Designing an antibody Fv against a FeoC domain protein

A histidine in one of the target's helices, with a leucine on one side and a phenylalanine on the other, is the landmark of this site. The target is an HTH-type FeoC domain-containing transcriptional regulator from Turicimonas, or possibly one domain of it. Every structure and effect described here comes from computation, and none is measured.

Target sequence: MTLSELKILVQERGQISLKELSLHFGSDESAIEAMMDRWIQKGLVKKVEPTKAQCSGCAFCGDDARFHYEWIGPRVVKFVNK

Starting antibody: VH: QVQLVQSGAEVKKPGASVKVSCKASGYLVSINAFHWVRQAPGQGLEYMGWISLSDGTTNYAQKFQGRVTMTRDTSISTVYMEVRRLRSDDTAVYYCATYESKGFVWGQGTLVTVSS VL: DIVMTQSPSSLSASVGDRVTITCRASQNINNYLHWYQHEPGKAPKLLIYAASNLAGGVTSRFSGSGSGTDFTLTISTLQPEDFATYYCLQYDSRPLTFGGGTKVDIK

Here is the predicted structure of the unmutated complex.
Amino acid sequence: MTLSELKILVQERGQISLKELSLHFGSDESAIEAMMDRWIQKGLVKKVEPTKAQCSGCAFCGDDARFHYEWIGPRVVKFVNK
Amino acid sequence: QVQLVQSGAEVKKPGASVKVSCKASGYLVSINAFHWVRQAPGQGLEYMGWISLSDGTTNYAQKFQGRVTMTRDTSISTVYMEVRRLRSDDTAVYYCATYESKGFVWGQGTLVTVSS
Amino acid sequence: DIVMTQSPSSLSASVGDRVTITCRASQNINNYLHWYQHEPGKAPKLLIYAASNLAGGVTSRFSGSGSGTDFTLTISTLQPEDFATYYCLQYDSRPLTFGGGTKVDIK
Repeated sequence: MTLSELKILVQERGQISLKELSLHFGSDESAIEAMMDRWIQKGLVKKVEPTKAQCSGCAFCGDDARFHYEWIGPRVVKFVNK
Repeated sequence: QVQLVQSGAEVKKPGASVKVSCKASGYLVSINAFHWVRQAPGQGLEYMGWISLSDGTTNYAQKFQGRVTMTRDTSISTVYMEVRRLRSDDTAVYYCATYESKGFVWGQGTLVTVSS
Repeated sequence: DIVMTQSPSSLSASVGDRVTITCRASQNINNYLHWYQHEPGKAPKLLIYAASNLAGGVTSRFSGSGSGTDFTLTISTLQPEDFATYYCLQYDSRPLTFGGGTKVDIK
């Protein structure tokens, strides 16, 4: 799993949890977090944590009770004619 | 949506090898890891490891280190899982899977029977 | 390895019954648990993802609850097509581990 592959998936999904990234790529969560810090520092991704008021038995905690990543960079559409 | 199609059932003798294939189709499958899991009769699923289709990187669960080899063919979006030196307790249904949006997408399973 | 203790191992129930199945994890797994329905000869069918979320195309008779170590699958009104074996799966840590299964038989 590369920095570029990680970026592509987050951009494609718009939102994705650390757990799903780990299972999708097969990589350790700590390795993904370290690499994702690069994209956070570049302002392309943000880490989003559920609010404390919304986590009691609720579906709004999403796939990961801890947090997910959100794409906040430009939406870029690549066309096949290259 | 991703689809996984596995090779057919196999009957092997102890000491032989088996190689199971898993062909993927769908959007962005080229960047997926492919997880391999088996289920022996009457037991839960057992995680074997994963292979990246894009770069061929593998990770094997400790139990399978040294007996399992995973390989890929990027031109046909196919990964392979080989178990060597088969024993009777390797009899199981072997699944490939990718984790897609909220859960695993599973192949149909490949029964490997190891008997003398 | 995370041990998933699933209860009961089997049960007999009638159409219309409310069925409750539990899994207990040997350590905190947050909400990283799926519920699967399994029929022999078929791939597992996802019912509930991330402890409480209904999978697409699954009837709302199924629901999941719990977090941490204790998890519950509930079938509110058992139907003839629900007689199968049910598994929890933890995906918090490798190796992935399933509960031992709960066979739901017709009474």

Residues are numbered sequentially along each chain. Antibody residues are marked heavy-chain or light-chain, and the others belong to the target. Each variant is built on, and compared with, the best design so far, called the reference.

1. Does light-chain Y32S compromise binding relative to the reference? Prediction: Yes, severely. In CDR-L1, the tyrosine rests against the target's Lys19 and Asp64 and hydrogen bonds to Asp64 and Arg66. With serine, the complex cannot be placed reliably. So short a side chain probably leaves too little surface to lie along the lysine.

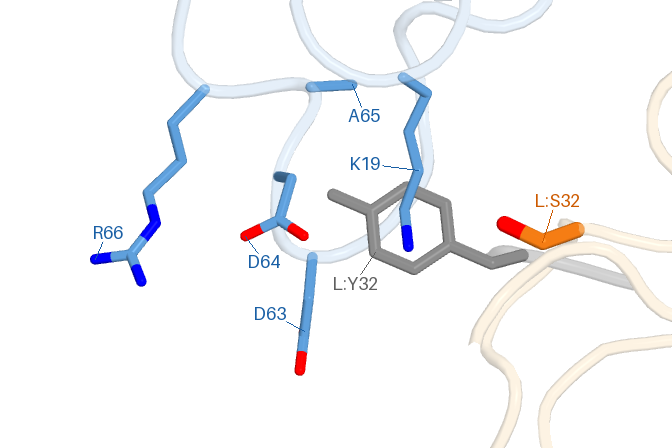
Light-chain Y32S near Lys19, Asp64 and Arg66, with the old side chain gray, the new one orange and target residues blue. Each close-up shows one of several predicted models, with close polar atoms joined by dashes; the text counts only contacts that most of the models share.

2. Does the heavy-chain A33N variant lose affinity for the target? Prediction: Yes, a great deal is lost. This CDR-H1 alanine touches Phe25 and forms a backbone-to-backbone hydrogen bond with His24. Asparagine yields no dependable model of the complex. Where main chains approach so closely, there may be no room for a larger side chain.

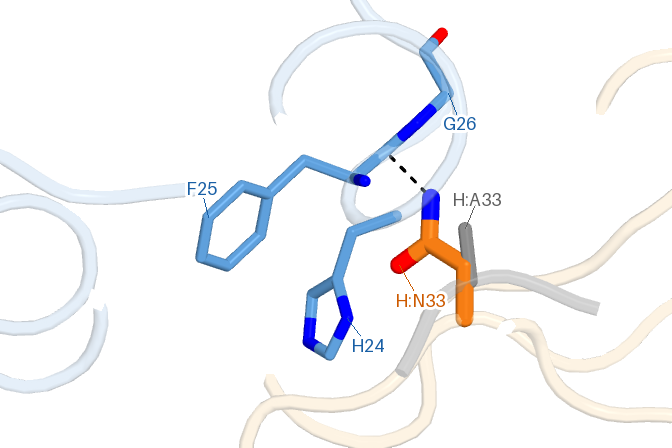
Heavy-chain A33N beside His24, Phe25 and Gly26.

3. Would you say light-chain N31Y hurts or helps binding? Prediction: It hurts badly. The CDR-L1 asparagine hydrogen bonds to the backbone of Gly62, in a target loop, and the tyrosine variant has no trustworthy binding mode. Losing that bond may matter, but the contacts alone do not explain so large a fall.

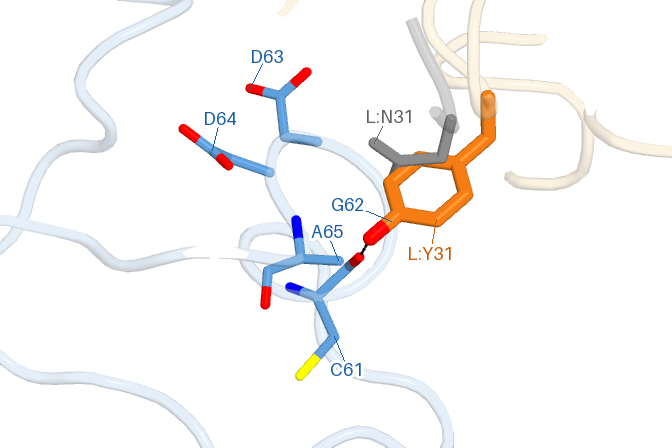
Light-chain N31Y next to the loop from Cys61 to Ala65.

4. Can you tell whether heavy-chain K102R improves affinity? Prediction: Yes, affinity improves. The CDR-H3 lysine lies against Asp63 and forms a salt bridge with it. Arginine preserves both interactions and adds a backbone hydrogen bond to Glu20. Its longer reach may let the loop settle between these acidic residues. This variant becomes the reference.

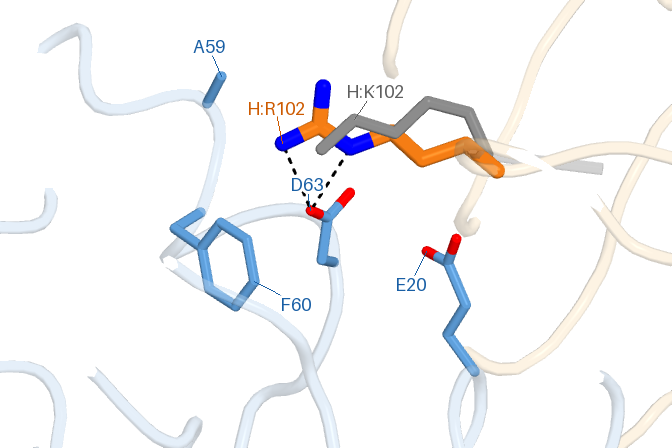
Heavy-chain K102R with Glu20 and Asp63.

5. Is binding compromised by heavy-chain Y99M + R102I? Prediction: Yes, severely. In CDR-H3, heavy-chain Tyr99 covers Glu20 and Leu23 while its backbone bonds to His24, and heavy-chain Arg102 pairs with Asp63. The variant has no reliable placement. It gives up both a flat ring and a positive charge, and either loss could be responsible.

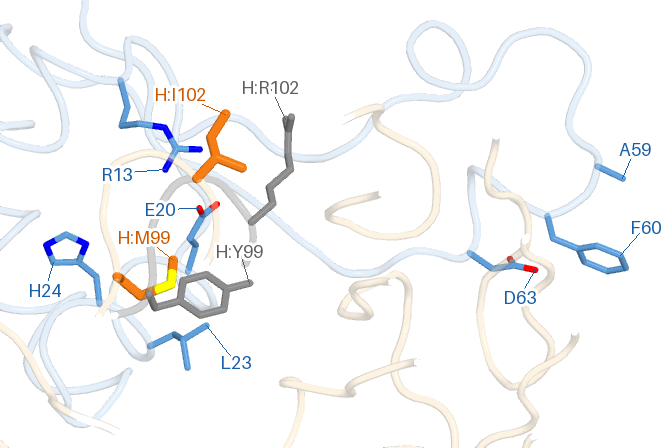
Heavy-chain Y99M + R102I among Glu20, Leu23, His24 and Asp63.

6. Does the heavy-chain S101N variant lose affinity? Prediction: No, it gains affinity. Serine and asparagine make the same backbone hydrogen bond from CDR-H3 to Glu20, so the contacts leave the gain unexplained. The replacement is carried forward alongside heavy-chain K102R.

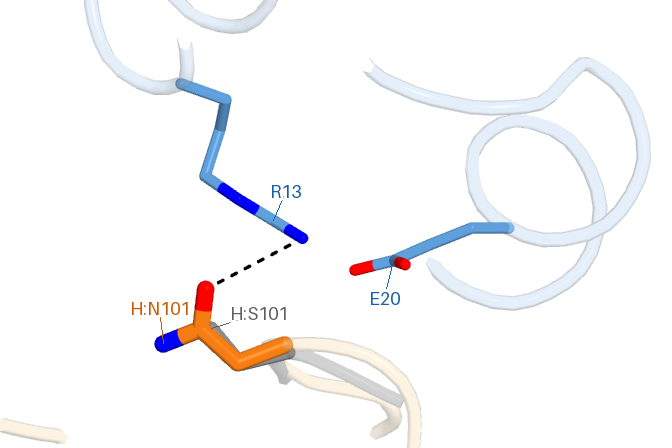
Heavy-chain S101N near Arg13 and Glu20.

7. Does heavy-chain Y99L + E100A + light-chain L96F hurt or help? Prediction: It hurts greatly. In the reference, heavy-chain Tyr99 and the CDR-L3 residue light-chain Leu96 both press on Leu23, while heavy-chain Glu100 only grazes Glu20 and His24. No convincing complex emerges for the variant. Reshaping the surroundings of Leu23 from both chains may spoil the fit, though no single replacement can be blamed.

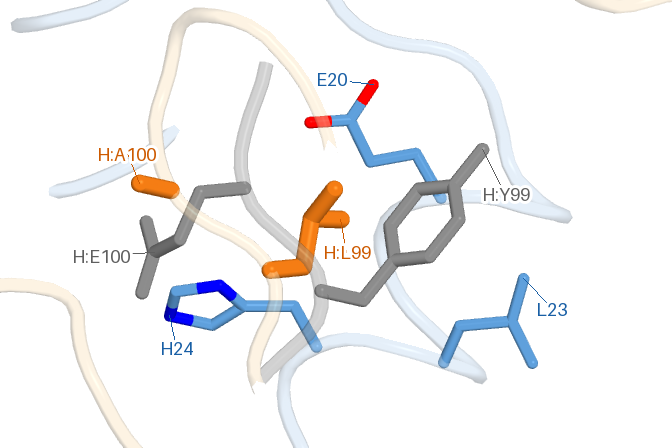
Heavy-chain Y99L + E100A, overlaid on the earlier design's pose, with Glu20, Leu23 and His24.

8. Could you say whether heavy-chain Y99F improves affinity? Prediction: No, affinity drops. Phenylalanine still covers Glu20 and Leu23 and keeps the backbone bond to His24, so the contacts show no cause. The only chemical difference is the hydroxyl, which suggests that a polar tip suits a ring lying beside a glutamate.

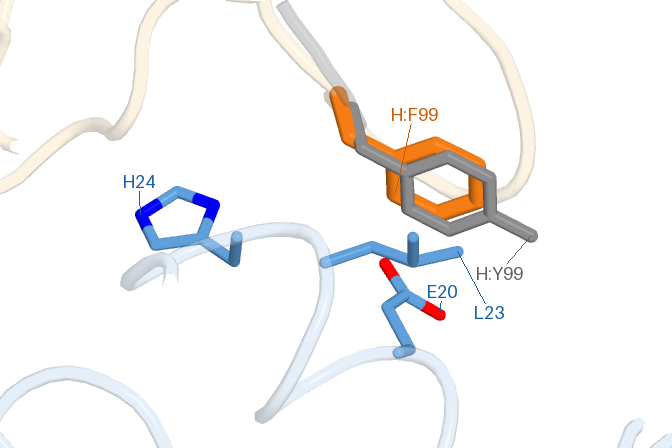
Heavy-chain Y99F against Glu20, Leu23 and His24.

9. Does heavy-chain A33H compromise binding? Prediction: Yes, heavily. The alanine holds its backbone bond to His24, whereas the histidine variant cannot be positioned with confidence. As with asparagine, a larger polar side chain seems to obstruct the close approach of the main chains.

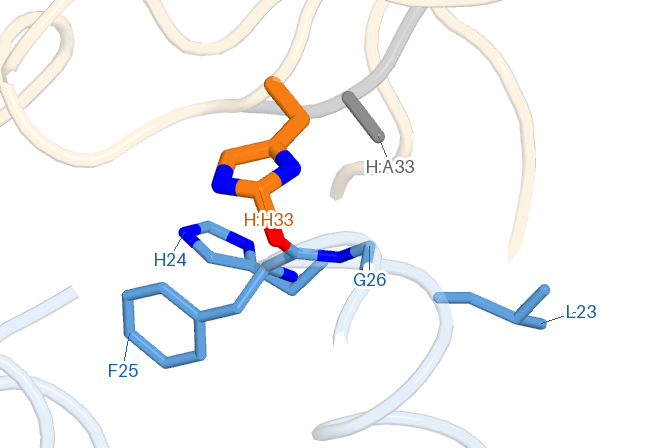
Heavy-chain A33H beside the stretch from Leu23 to Gly26.

10. Does the light-chain Y91S variant lose affinity? Prediction: Yes, the loss is large. This CDR-L3 tyrosine lies across Lys19 and Leu23, and serine leaves no credible bound arrangement. The ring probably supplies a nonpolar surface for the leucine and the lysine's hydrocarbon stem, which serine cannot replace.

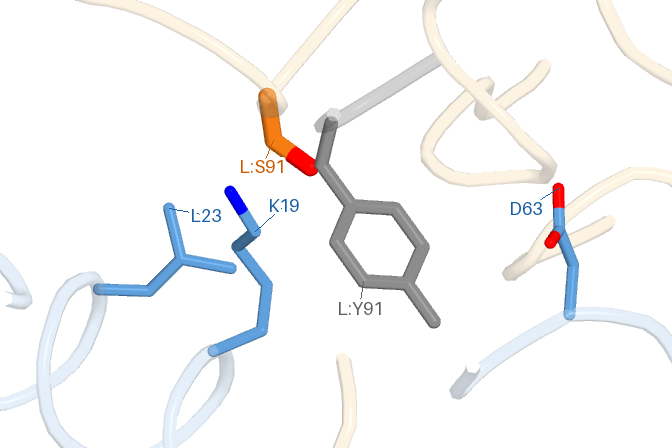
Light-chain Y91S with Lys19, Leu23 and Asp63.

11. Is heavy-chain H35V + R102D + light-chain N31Y a help or a hindrance to binding? Prediction: A major hindrance. In the reference, heavy-chain His35 of CDR-H1 touches Leu23 and bonds to its backbone, heavy-chain Arg102 pairs with Asp63, and light-chain Asn31 bonds to the backbones of Gly62 and Ala65. The variant gives no dependable complex. Valine has no side-chain hydrogen bond to offer, aspartate would face like charges, and the tyrosine has already fared poorly alone, so the causes cannot be separated.

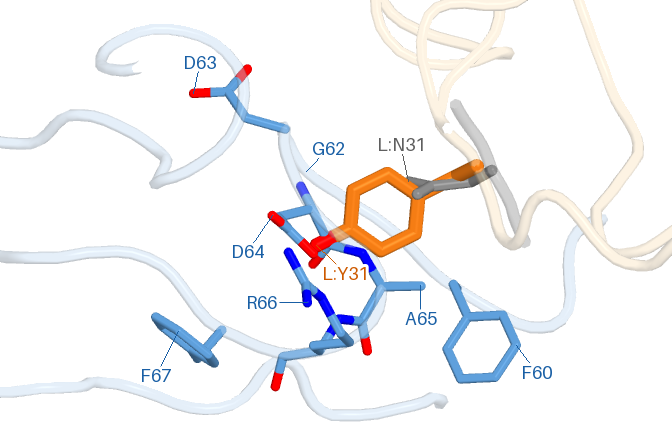
Light-chain N31Y, overlaid on the earlier design's pose, near Gly62, Asp63 and Ala65.

12. Would you expect light-chain N53E to improve affinity? Prediction: No, affinity is about steady. The CDR-L2 asparagine bonds to the backbone of Gly62, while glutamate finds no lasting partner. The antibody shifts: heavy-chain Asn101 and Arg102 lose their backbone bonds to Glu20, and the arginine no longer rests on Asp63. In exchange, Glu20 gains a hydrogen bond from heavy-chain Tyr99 and a salt bridge with that arginine. The changes appear to cancel, and the reference stays.

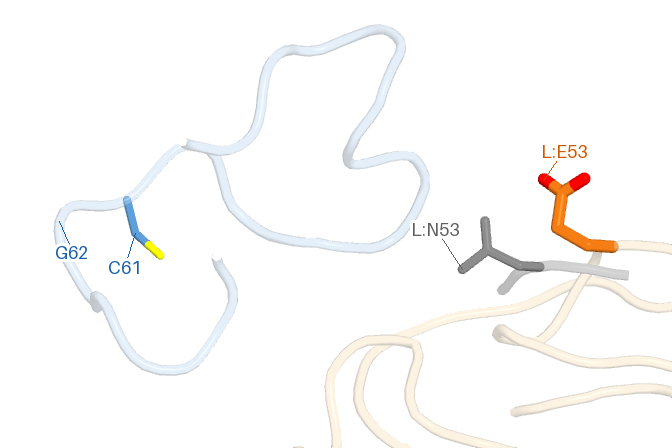
Light-chain N53E near Cys61 and Gly62.

13. Does light-chain Y91W compromise binding relative to the reference? Prediction: Yes, severely. Tyrosine fits against Lys19 and Leu23, but with tryptophan the placement becomes unreliable. Taken with the serine result, this suggests a space sized for a single ring.

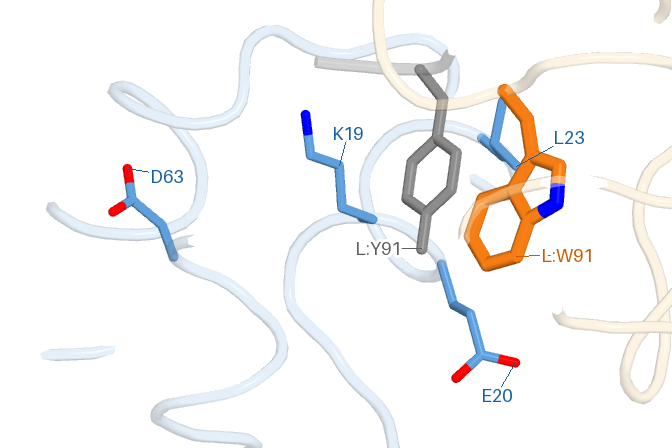
Light-chain Y91W among Lys19, Glu20, Leu23 and Asp63.

14. Is affinity lost with heavy-chain I31S + N32V? Prediction: No, it rises. In CDR-H1, the isoleucine leans on Glu5 and Phe25. Serine keeps the Phe25 contact, touches Met1 and hydrogen bonds to Glu5, plausibly a better match for a carboxylate. Next door, valine trades the asparagine's hydrogen bond to His24 for close packing. Either replacement could account for the gain, and both enter the reference.

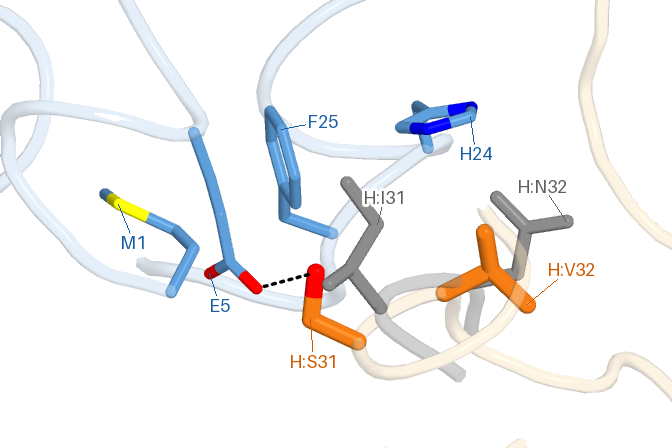
Heavy-chain I31S + N32V with Met1, Glu5, His24 and Phe25.

15. Would you say light-chain Y49R hurts or helps binding? Prediction: Neither. This framework tyrosine only brushes Asp63, and arginine forms a salt bridge with it. The new pair may merely repay the cost of shedding water, especially as heavy-chain Arg102 already engages that aspartate. The tyrosine stays.

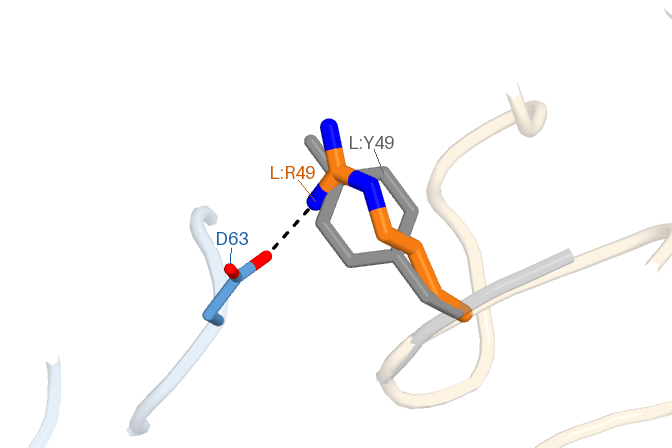
Light-chain Y49R beside Asp63.

16. Can you tell whether heavy-chain R102K + light-chain N31W improves affinity? Prediction: No, it is roughly unchanged. Lysine gives up the arginine's hold on Asp63 and only skims Glu20. Tryptophan rests on Arg66, replacing the asparagine's contacts with Phe60 and Ala65. The antibody shifts, losing hydrogen bonds from heavy-chain Asn101 to Arg13 and Glu20 and from light-chain Tyr32 to Asp64. Heavy-chain Ser52, Tyr99 and Glu100 gain bonds to Phe25, Glu20 and Arg13, respectively. A large ring can thus be accommodated at light-chain position 31, so size alone probably does not explain the tyrosine result. Neither replacement is kept.

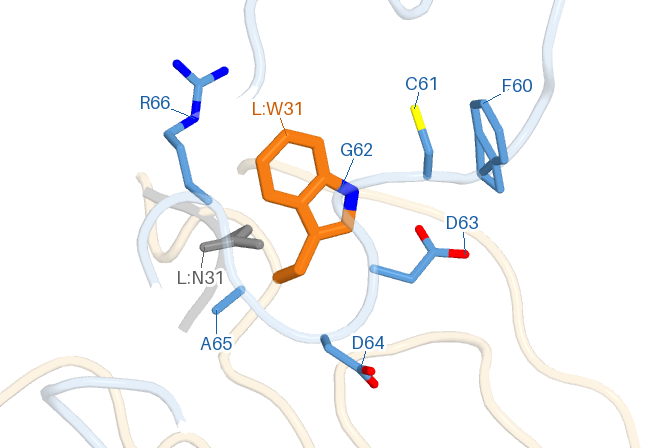
Light-chain N31W along the loop from Phe60 to Arg66.

17. Does heavy-chain Y27L + light-chain N30G + Y91F compromise binding? Prediction: No, it is an improvement. In CDR-H1, leucine abandons the tyrosine's contact with Glu12, but the antibody shifts and neighboring heavy-chain Leu28 settles onto Ile8, Leu9 and Glu12. The CDR-L1 glycine, like the asparagine before it, scarcely reaches the target. Phenylalanine keeps the ring on Lys19 and Leu23. Heavy-chain Asn101 and Arg102 lose their backbone bonds to Glu20, and the asparagine also loses its bond to Arg13. The new nonpolar packing may outweigh these losses, though no replacement earns the credit alone. All three are carried forward.

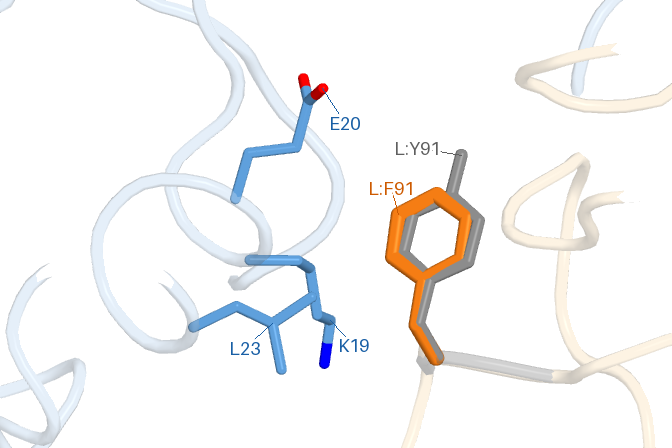
Light-chain Y91F with Lys19, Glu20 and Leu23, the old binder overlaid on the new pose.

18. Does the light-chain Y32I variant lose affinity? Prediction: No, affinity is about preserved. By now the tyrosine simply lies against Lys19 and Arg66, and isoleucine does the same. Compared with serine, which was tried on the starting design, this suggests that nonpolar bulk matters more here than a ring. The reference keeps its tyrosine.

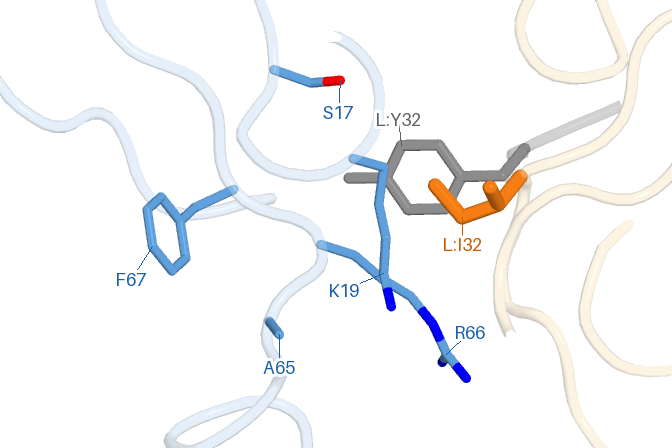
Light-chain Y32I near Lys19 and Arg66.

The best design overall is variant 17, which carries heavy-chain Y27L + I31S + N32V + S101N + K102R and light-chain N30G + Y91F. Its interface is modelled with confidence, and it is predicted to bind far better than the starting antibody.

Final antibody: VH: QVQLVQSGAEVKKPGASVKVSCKASGLLVSSVAFHWVRQAPGQGLEYMGWISLSDGTTNYAQKFQGRVTMTRDTSISTVYMEVRRLRSDDTAVYYCATYENRGFVWGQGTLVTVSS VL: DIVMTQSPSSLSASVGDRVTITCRASQNIGNYLHWYQHEPGKAPKLLIYAASNLAGGVTSRFSGSGSGTDFTLTISTLQPEDFATYYCLQFDSRPLTFGGGTKVDIK

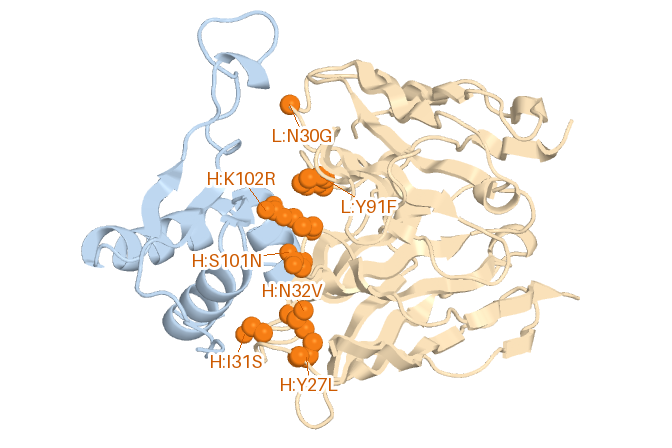
The final complex, with the target pale blue, the antibody pale orange and side chains that differ from the start as orange spheres.

What does this target want from a binder? The predictions favor a snug fit around the helix bearing Lys19, Glu20, Leu23 and His24. That means a small alanine at heavy-chain 33, tyrosine with its hydroxyl at heavy-chain 99, a single aromatic ring at light-chain 91, and tyrosine or isoleucine at light-chain 32. Heavy-chain His35 and light-chain Leu96 also meet Leu23, though neither is tested alone.

Around that center, the predictions favor asparagine at heavy-chain 101 and arginine at 102, which ends up paired with Glu20. They also favor heavy-chain Ser31 and Val32 together, with the serine bonding to Glu5, and a pose that sets heavy-chain Leu28 on Ile8 and Leu9. Salt bridges complete the modelled interface: heavy-chain Glu100 with Arg13, light-chain Asp92 with Lys19 and Arg66, and light-chain Arg94 with Asp28.

New charges at light-chain 49 or 53 bring no predicted gain. The models advise against larger polar residues at heavy-chain 33, removing the ring or hydroxyl at heavy-chain 99, tyrosine at light-chain 31, serine at light-chain 32 or 91, and tryptophan at light-chain 91.